The surface our binder covered on the ribosomal silencing factor RsfS was a stretch of beta sheet, bordered by loops and short helices, where aromatic and aliphatic side chains lay among charged ones. Everything I say about binding here, structures and outcomes alike, was computed rather than measured.

Here is the target sequence: MLDTKEIVRIATYKAYEKKAENIIVLDLRNLLSITDYFVICEGKNERQVDYISDFIQEKLREKKEKPIGVEGKGKNGWILLDYGSVVIHVFTTEVRDYYQIERLWKDAPQIEWEENPKHKV

We began with this helical minibinder of 81 residues: SKFKAAVEAFFEAKDFYKGLGKLEDALPLLKALARRAVIIYKEEGGEDAEEEWEEIASEEDPAEAVERLVELVEELRREMQ

Predicted structure:
Amino acid sequence: MLDTKEIVRIATYKAYEKKAENIIVLDLRNLLSITDYFVICEGKNERQVDYISDFIQEKLREKKEKPIGVEGKGKNGWILLDYGSVVIHVFTTEVRDYYQIERLWKDAPQIEWEENPKHKV
Amino acid sequence: SKFKAAVEAFFEAKDFYKGLGKLEDALPLLKALARRAVIIYKEEGGEDAEEEWEEIASEEDPAEAVERLVELVEELRREMQ
């Protein structure tokens, strides 16, 4: 079982590997007690949204992480992967602009989804 | 409690998208939040309501699905009292 930050790392890196754009992580720990992070990203079309979602799920399953829920499909322009402490949203660009999900909990800080190696030196 | 927080998150999302006039389009998020409330309800001593959630999740009419999700979450809140 992975810790929460490892789930975020896999989700963001695998989305990036499949050419997802505008990848952000919202820190919800101070706003909600039911989850720690949203990972939000977008693909250019419905097929890419399916591919990004499938790839993230595949890589998390290899690490023995199974979602507690999956909602939506690429045809809807929005797939939601619920991993408990991390909820992953994959949108088409158009649907992301339409739903404005990052405004729902508008005070959530965005965090960087990878650590800067120079900072550790 | 985590159950109270899950119910609040569900209604906050519902009200946000209702205010945008996009309530039915937010069904993926509303389903996920309602399922979270169902799971936590059971963890905190309530009866298992997952079958009811799954029946609603298979609803083909988005407006009906939203209405039934709201009814489910309100029912769980009342029963937890």

Its first helix lay against the target's Tyr99, Arg103, Leu104 and Trp105. Its second ran from the target's Tyr98, across Trp78, Glu71 and Leu80, to Asp82 and Ile34, while its third reached Glu71. Each candidate was made from the best binder so far, which I'll call the baseline, and compared with it.

## Candidate 1: Ile40→Phe

Let's start in the second helix, where Ile40 only grazed the target's Ile34. Phenylalanine there was predicted to be beneficial, and it entered the baseline. The ring settled against Ile34, and the binder's Arg35 gained a salt bridge to the target's Glu71. A hydrophobic neighbor plausibly suited the ring, though that contact need not have caused the gain.

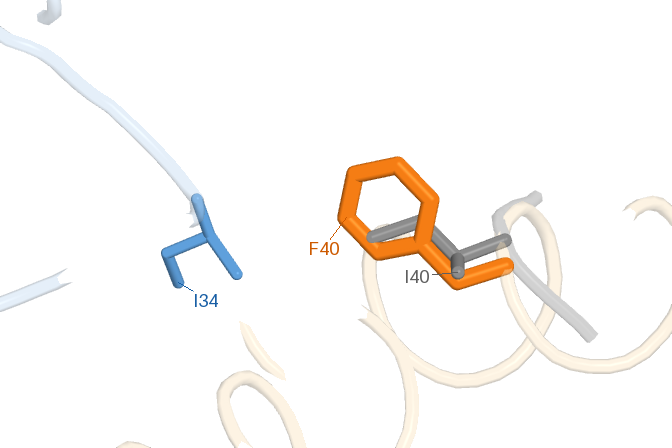
Ile40→Phe beside the target's Ile34, with the old side chain in gray, the new one in orange and the target residue in blue. Throughout, dashed lines are the polar contacts of just the one model drawn; only those that persist from model to model count as bonds in the text.

## Candidate 2: Pro28→Ile

Earlier in that helix, Pro28 rested on the target's Glu71 and Trp78. The calculation strongly favored isoleucine, so it was carried forward. Ile28 kept both contacts and added the target's Gly72, Asn76 and Leu80. The binder's Lys31 formed a salt bridge to Glu71, while its Leu29 let go of Leu80. Proline lacks a backbone hydrogen bond donor, so the benefit may have come from a better helix as much as from added packing.

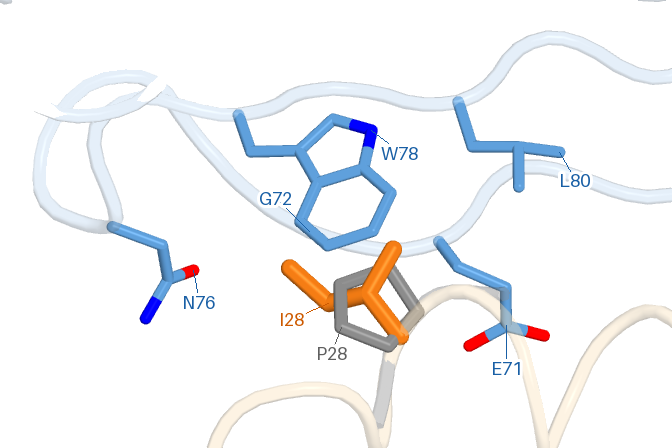
Pro28→Ile among the target's Glu71, Gly72, Asn76, Trp78 and Leu80.

## Candidate 3: Ile28→Val and Ala32→Tyr

These mutations trimmed Ile28, on the patch I just described, and enlarged Ala32, which touched the target's Leu80. The pair was predicted to be harmful and was dropped. Val28 lost the target's Gly72 and Asn76, while Tyr32 spread over Ile34, Leu80, Asp82 and Val87. Both salt bridges to the target's Glu71 disappeared. The tyrosine may have been too bulky, but we can't separate its effect from the valine's.

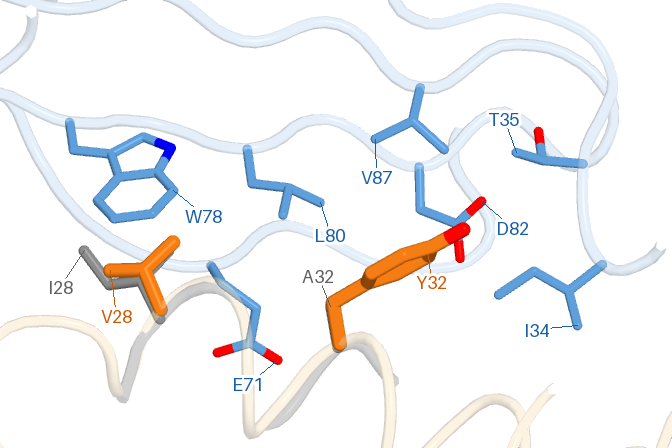
Ile28→Val and Ala32→Tyr with target residues including Ile34, Glu71, Trp78, Leu80 and Asp82.

## Candidate 4: Leu30→Tyr and Ala37→Val

Neither Leu30 nor Ala37, both in the second helix, had a lasting contact with the target. The double mutant was more likely to bind, by the model, and became the baseline. The new residues also stayed off the target, but the binder's Ala26, Leu29 and Arg35 picked up the target's Tyr99, Ile101 and Ile68, respectively, while its Lys31 lost its salt bridge. Perhaps one or both mutations adjusted how the helix sat.

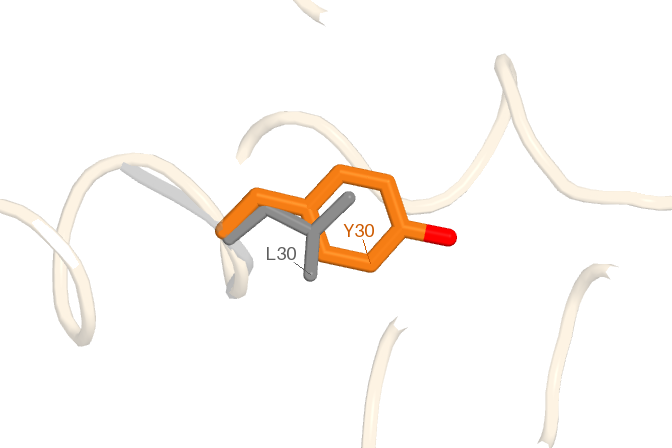
Leu30→Tyr, with no target residue near enough to be drawn.

## Candidate 5: Phe16→Arg

Over in the first helix, Phe16 leaned on the target's Arg103 and Leu104. With arginine, the design was predicted to bind more weakly, so phenylalanine stayed. Arg16 held on to Leu104 but lost Arg103. A ring can lie along an arginine side chain, whereas a second positive charge was probably repelled.

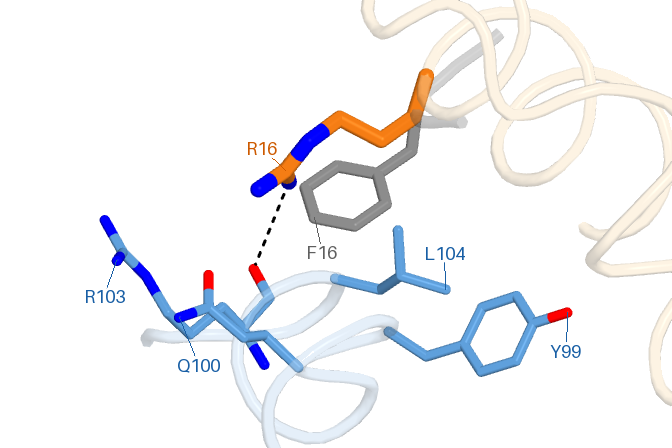
Phe16→Arg near the target's Tyr99, Gln100, Arg103 and Leu104.

## Candidate 6: Ile39→Leu

Ile39, in the second helix, just brushed the target's Ile68. Swapping it for leucine was predicted to be neutral, and the baseline stood. Leu39 made the same glancing contact, which suggested that the side chain's branching mattered little at this edge.

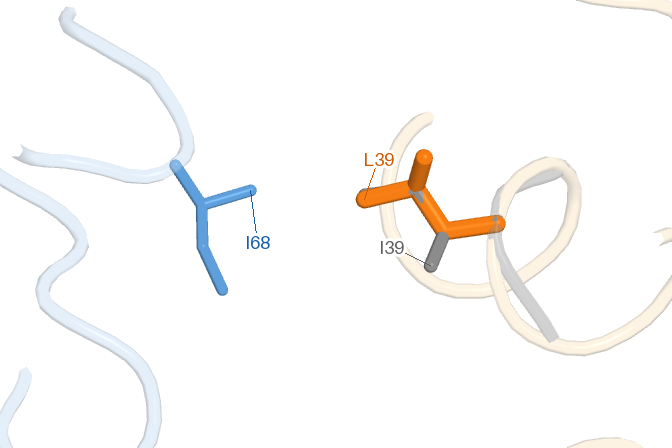
Ile39→Leu next to the target's Ile68.

## Candidate 7: Ile28→Tyr

What about an aromatic ring in place of Ile28, which touched the target's Glu71, Gly72, Asn76, Trp78 and Leu80? This mutation was predicted to be deleterious and was set aside. Tyr28 made a hydrogen bond to Asn76 but left Leu80. The binder's Lys31 regained its salt bridge to Glu71, while its Arg35 lost one and its Trp53 lost contact there. I suspect the large, rigid ring disturbed the surrounding fit.

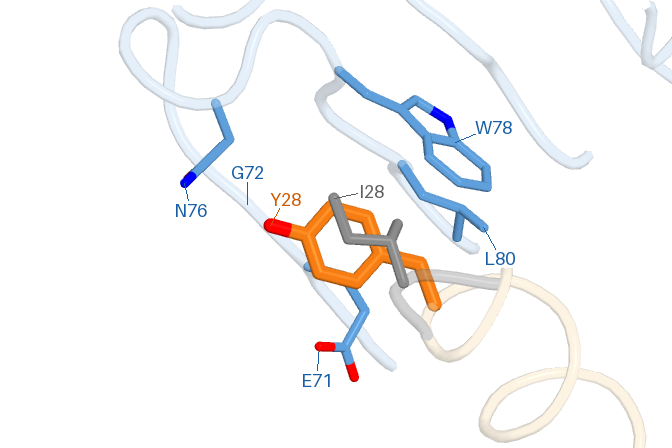
Ile28→Tyr with the target's Glu71, Gly72, Asn76, Trp78 and Leu80.

## Candidate 8: Glu12→Asp

Glu12, in the first helix, lay against the target's Trp105 and hydrogen-bonded to it. Shortening it to aspartate was predicted to be harmless, though it wasn't adopted. Asp12 gave up both interactions and only skimmed the target's Leu104. Apparently that hydrogen bond was worth little, perhaps because water could replace it.

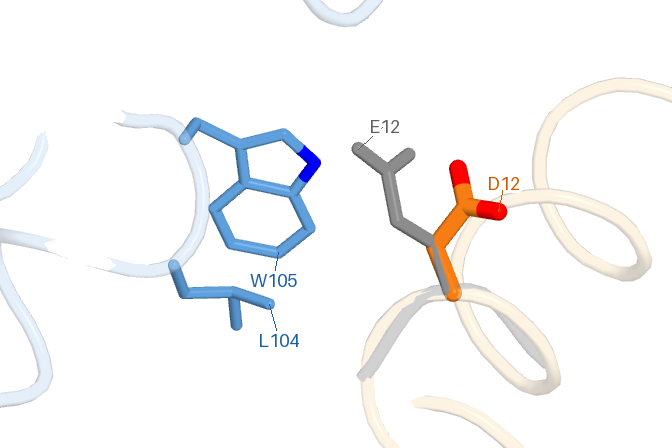
Glu12→Asp beside the target's Leu104 and Trp105.

## Candidate 9: Trp53→Phe

From the third helix, Trp53 reached across to the target's Glu71. The calculation neither favored nor disfavored phenylalanine, so tryptophan remained. The smaller ring had no persistent contact with the target, suggesting that this touch from the third helix was dispensable.

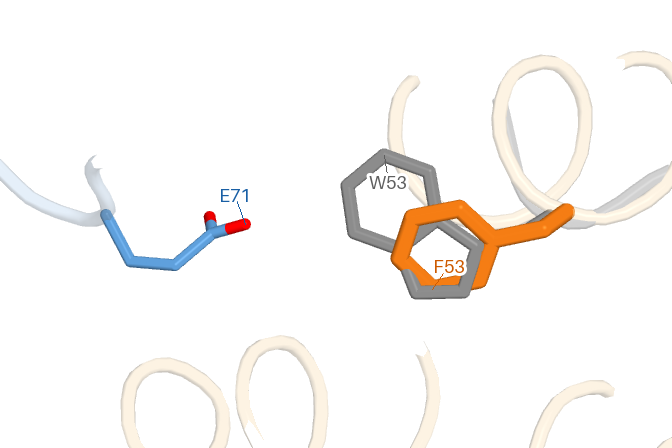
Trp53→Phe with the target's Glu71.

## Candidate 10: Leu29→Ala

Back in the second helix, Leu29 nestled against the target's Trp78 and Ile101. Cutting it to alanine made the design less likely to bind, by the model, and leucine was kept. Ala29 still touched Trp78 but fell short of Ile101, and the binder's Glu12 lost its hydrogen bond to the target's Trp105. The likely cost was leaving a hydrophobic space underfilled.

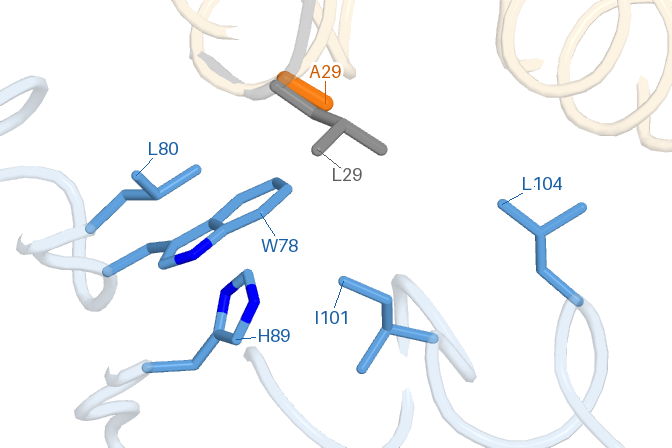
Leu29→Ala among the target's Trp78, Leu80, His89, Ile101 and Leu104.

## Candidate 11: Ile28→Leu

Here Ile28, still spanning the target's Glu71, Gly72, Asn76, Trp78 and Leu80, was exchanged for its isomer. The design was predicted to bind about as tightly, and isoleucine stayed. Notice that Leu28 touched only Glu71 and Trp78, just as proline had. So isoleucine's extra contacts didn't explain its advantage over proline. A medium-sized aliphatic residue compatible with a helix seemed to be what counted.

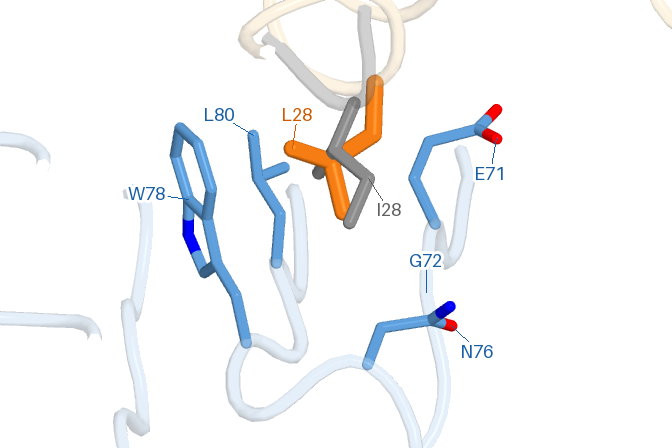
Ile28→Leu near the target's Glu71, Gly72, Asn76, Trp78 and Leu80.

## Candidate 12: Phe16→Tyr

This mutation added a hydroxyl to Phe16, the ring lying on the target's Arg103 and Leu104. Its predicted effect was neutral, leaving the baseline alone. Tyr16 preserved both contacts and hydrogen-bonded to the backbone of the target's Gln100. The ring probably did the work, with the new bond merely repaying the cost of shedding water.

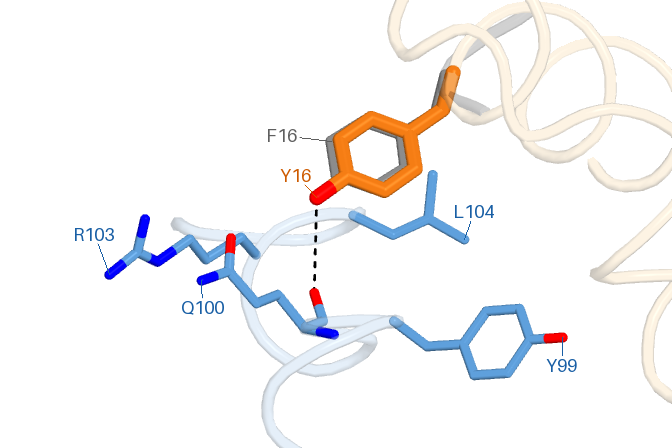
Phe16→Tyr alongside the target's Tyr99, Gln100, Arg103 and Leu104.

## Candidate 13: Tyr17→Met and Lys31→Arg

Tyr17, in the first helix, pressed on the target's Tyr99 and hydrogen-bonded to its backbone, while Lys31, in the second, touched the target's Glu71. Together the mutations were disfavored by the calculation, and neither was kept. Met17 retained the packing without the hydrogen bond, Arg31 added a salt bridge to Glu71, and the binder's Leu29 lost the target's Ile101. Losing the tyrosine may have outweighed the new bridge, but neither mutation was tried alone.

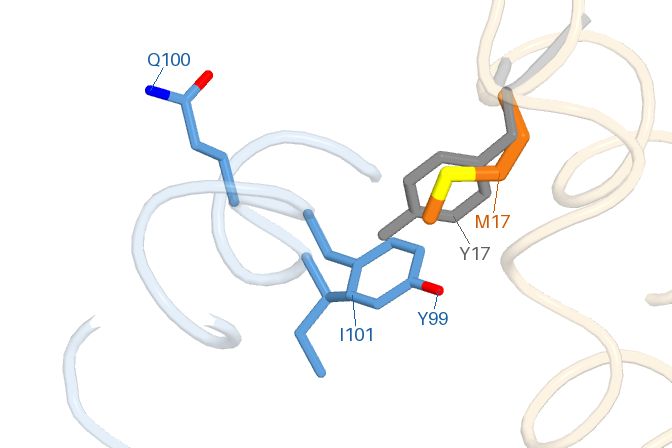
Tyr17→Met with the target's Tyr99, Gln100 and Ile101.

## Candidate 14: Lys22→Gly

Near the start of the second helix, Lys22 lay on the target's Tyr98 and hydrogen-bonded to its backbone. Removing the side chain was predicted to be harmless, and the baseline didn't change. Gly22 hardly reached Tyr98, and the binder's Asp25 lost its hold on that residue too. I take this to mean that contacts with Tyr98 contributed little.

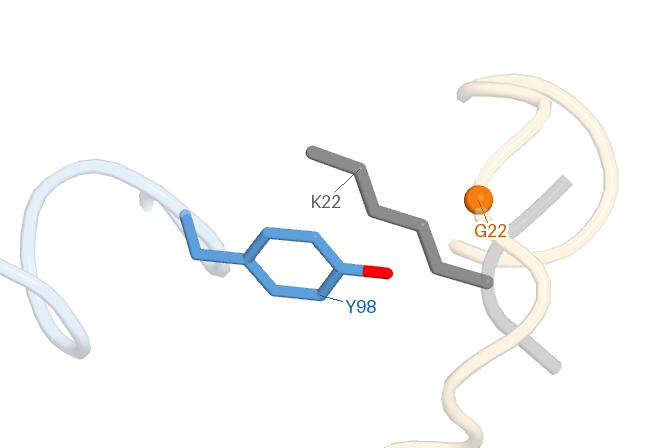
Lys22→Gly beside the target's Tyr98.

## Candidate 15: Ala32→Gly and Leu33→Asp

In the middle of that helix, Ala32 sat on the target's Leu80, and Leu33 lightly touched the target's Ile34. This pair was predicted to be severely deleterious and was discarded. The binder shifted on the target, with Gly32 only grazing Glu71 and Asp33 finding no stable partner. The target's Trp105 lost its hydrogen bond, and its Ile68 lost contact with the binder's Arg35. Glycine may have loosened the helix, and aspartate may have put a charge in nonpolar surroundings, but their shares remained unknown.

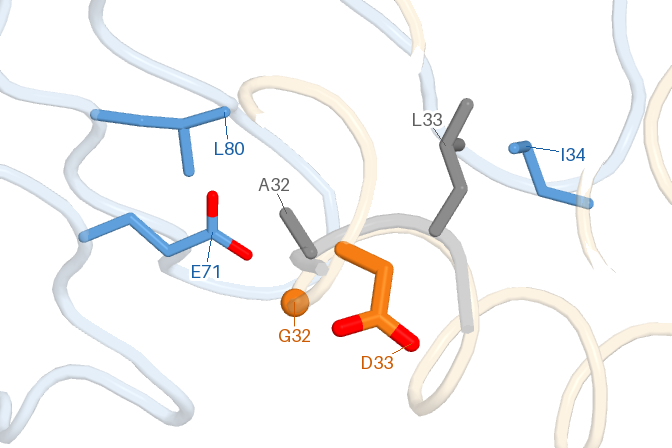
Ala32→Gly and Leu33→Asp with the target's Ile34, Glu71 and Leu80.

## Candidate 16: Lys22→Met

Next Lys22, with its packing and hydrogen bond at the target's Tyr98, was replaced by an uncharged chain of similar length. By the model, binding was about equally likely, so lysine remained. Met22 lay against the target's Tyr98 and Tyr99 without the hydrogen bond. Taken with glycine, this pointed to a tolerant position.

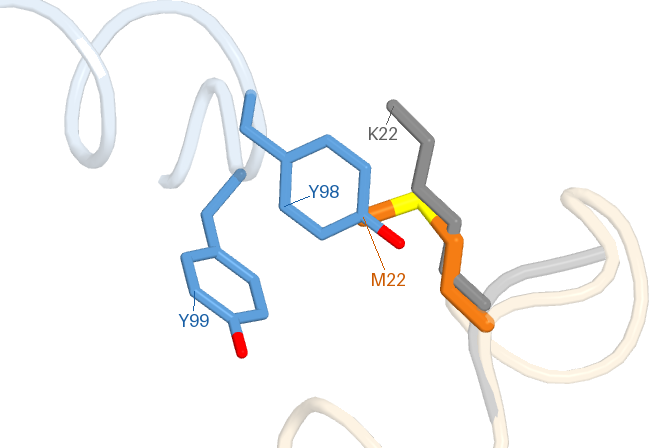
Lys22→Met near the target's Tyr98 and Tyr99.

## Candidate 17: Leu33→Tyr

This time Leu33, in faint contact with the target's Ile34, was mutated alone. Tyrosine was predicted to be harmful and wasn't carried forward. Yet it packed against Ile34, and the binder's Arg36 gained contact with that residue and a hydrogen bond to the target's Thr35. The binder's Glu12 lost its hydrogen bond, but that loss had been tolerated before. The contacts didn't explain this result.

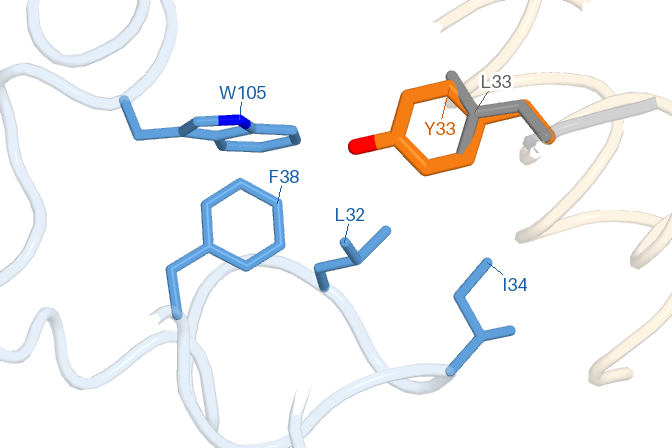
Leu33→Tyr among the target's Leu32, Ile34, Phe38 and Trp105.

## Candidate 18: Phe40→Leu

Phe40, toward the end of the second helix, rested against the target's Ile34. Leucine was predicted to be neutral, and phenylalanine stayed. Leu40 scarcely reached Ile34, much like the original isoleucine, so the ring's packing couldn't by itself explain the earlier gain. Perhaps both leucine and phenylalanine suited this part of the helix better than a beta-branched residue did.

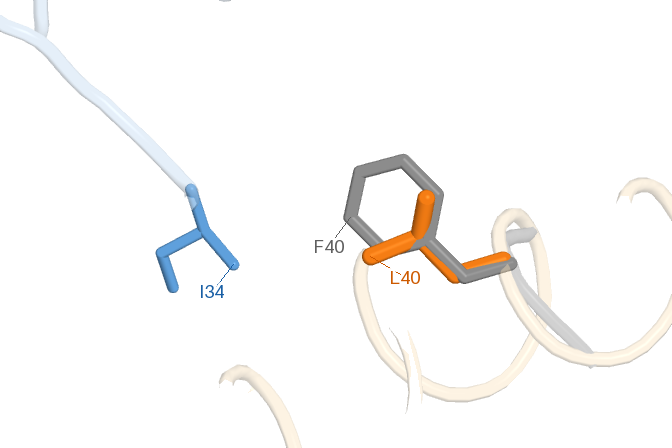
Phe40→Leu next to the target's Ile34.

## What this surface asked of a binder

The best design overall was candidate 4, carrying Pro28→Ile, Leu30→Tyr, Ala37→Val and Ile40→Phe. It was predicted to bind far more tightly than the starting design, and its interface was modelled with confidence.

Here is its sequence: SKFKAAVEAFFEAKDFYKGLGKLEDALILYKALARRVVIFYKEEGGEDAEEEWEEIASEEDPAEAVERLVELVEELRREMQ

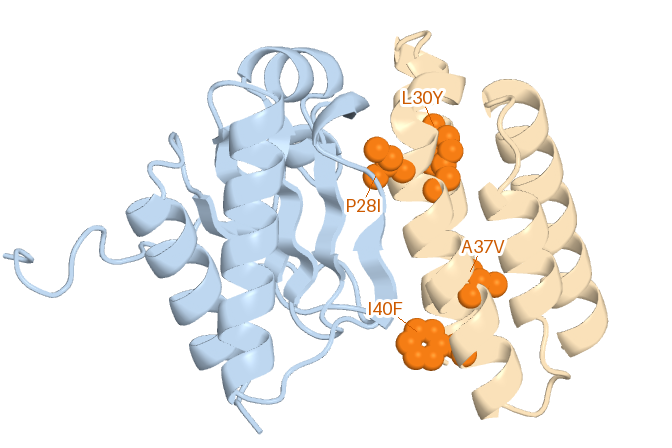
The whole final complex, with the target in pale blue, the binder in pale orange and the side chains that differ from the start as orange spheres.

So what should you take away? The predictions favored an intact second helix laying aliphatic side chains over the target's Trp78, Leu80 and Ile101. That meant isoleucine or leucine at binder position 28, leucine at 29, and probably alanine at 32, which was only mutated in pairs. They also favored leucine at 33, phenylalanine or leucine at 40, and the combination of Tyr30 and Val37 away from the interface. In the first helix, they favored an aromatic ring at 16 against the target's Arg103 and Leu104, and possibly tyrosine at 17.

Around that core, the binder's Arg35 and Arg36 paired with the target's Glu71 and Asp82, although neither arginine was tested. Binder positions 12, 22, 39 and 53 tolerated the mutations tried.

The calculation disfavored proline or tyrosine at binder position 28, alanine at 29, arginine at 16, tyrosine at 33 and, strongly, glycine at 32 together with aspartate at 33. An extra hydrogen bond or salt bridge was no guarantee of improvement. What the predictions favored most consistently was a nonpolar side chain of suitable size on a helix likely to hold its shape.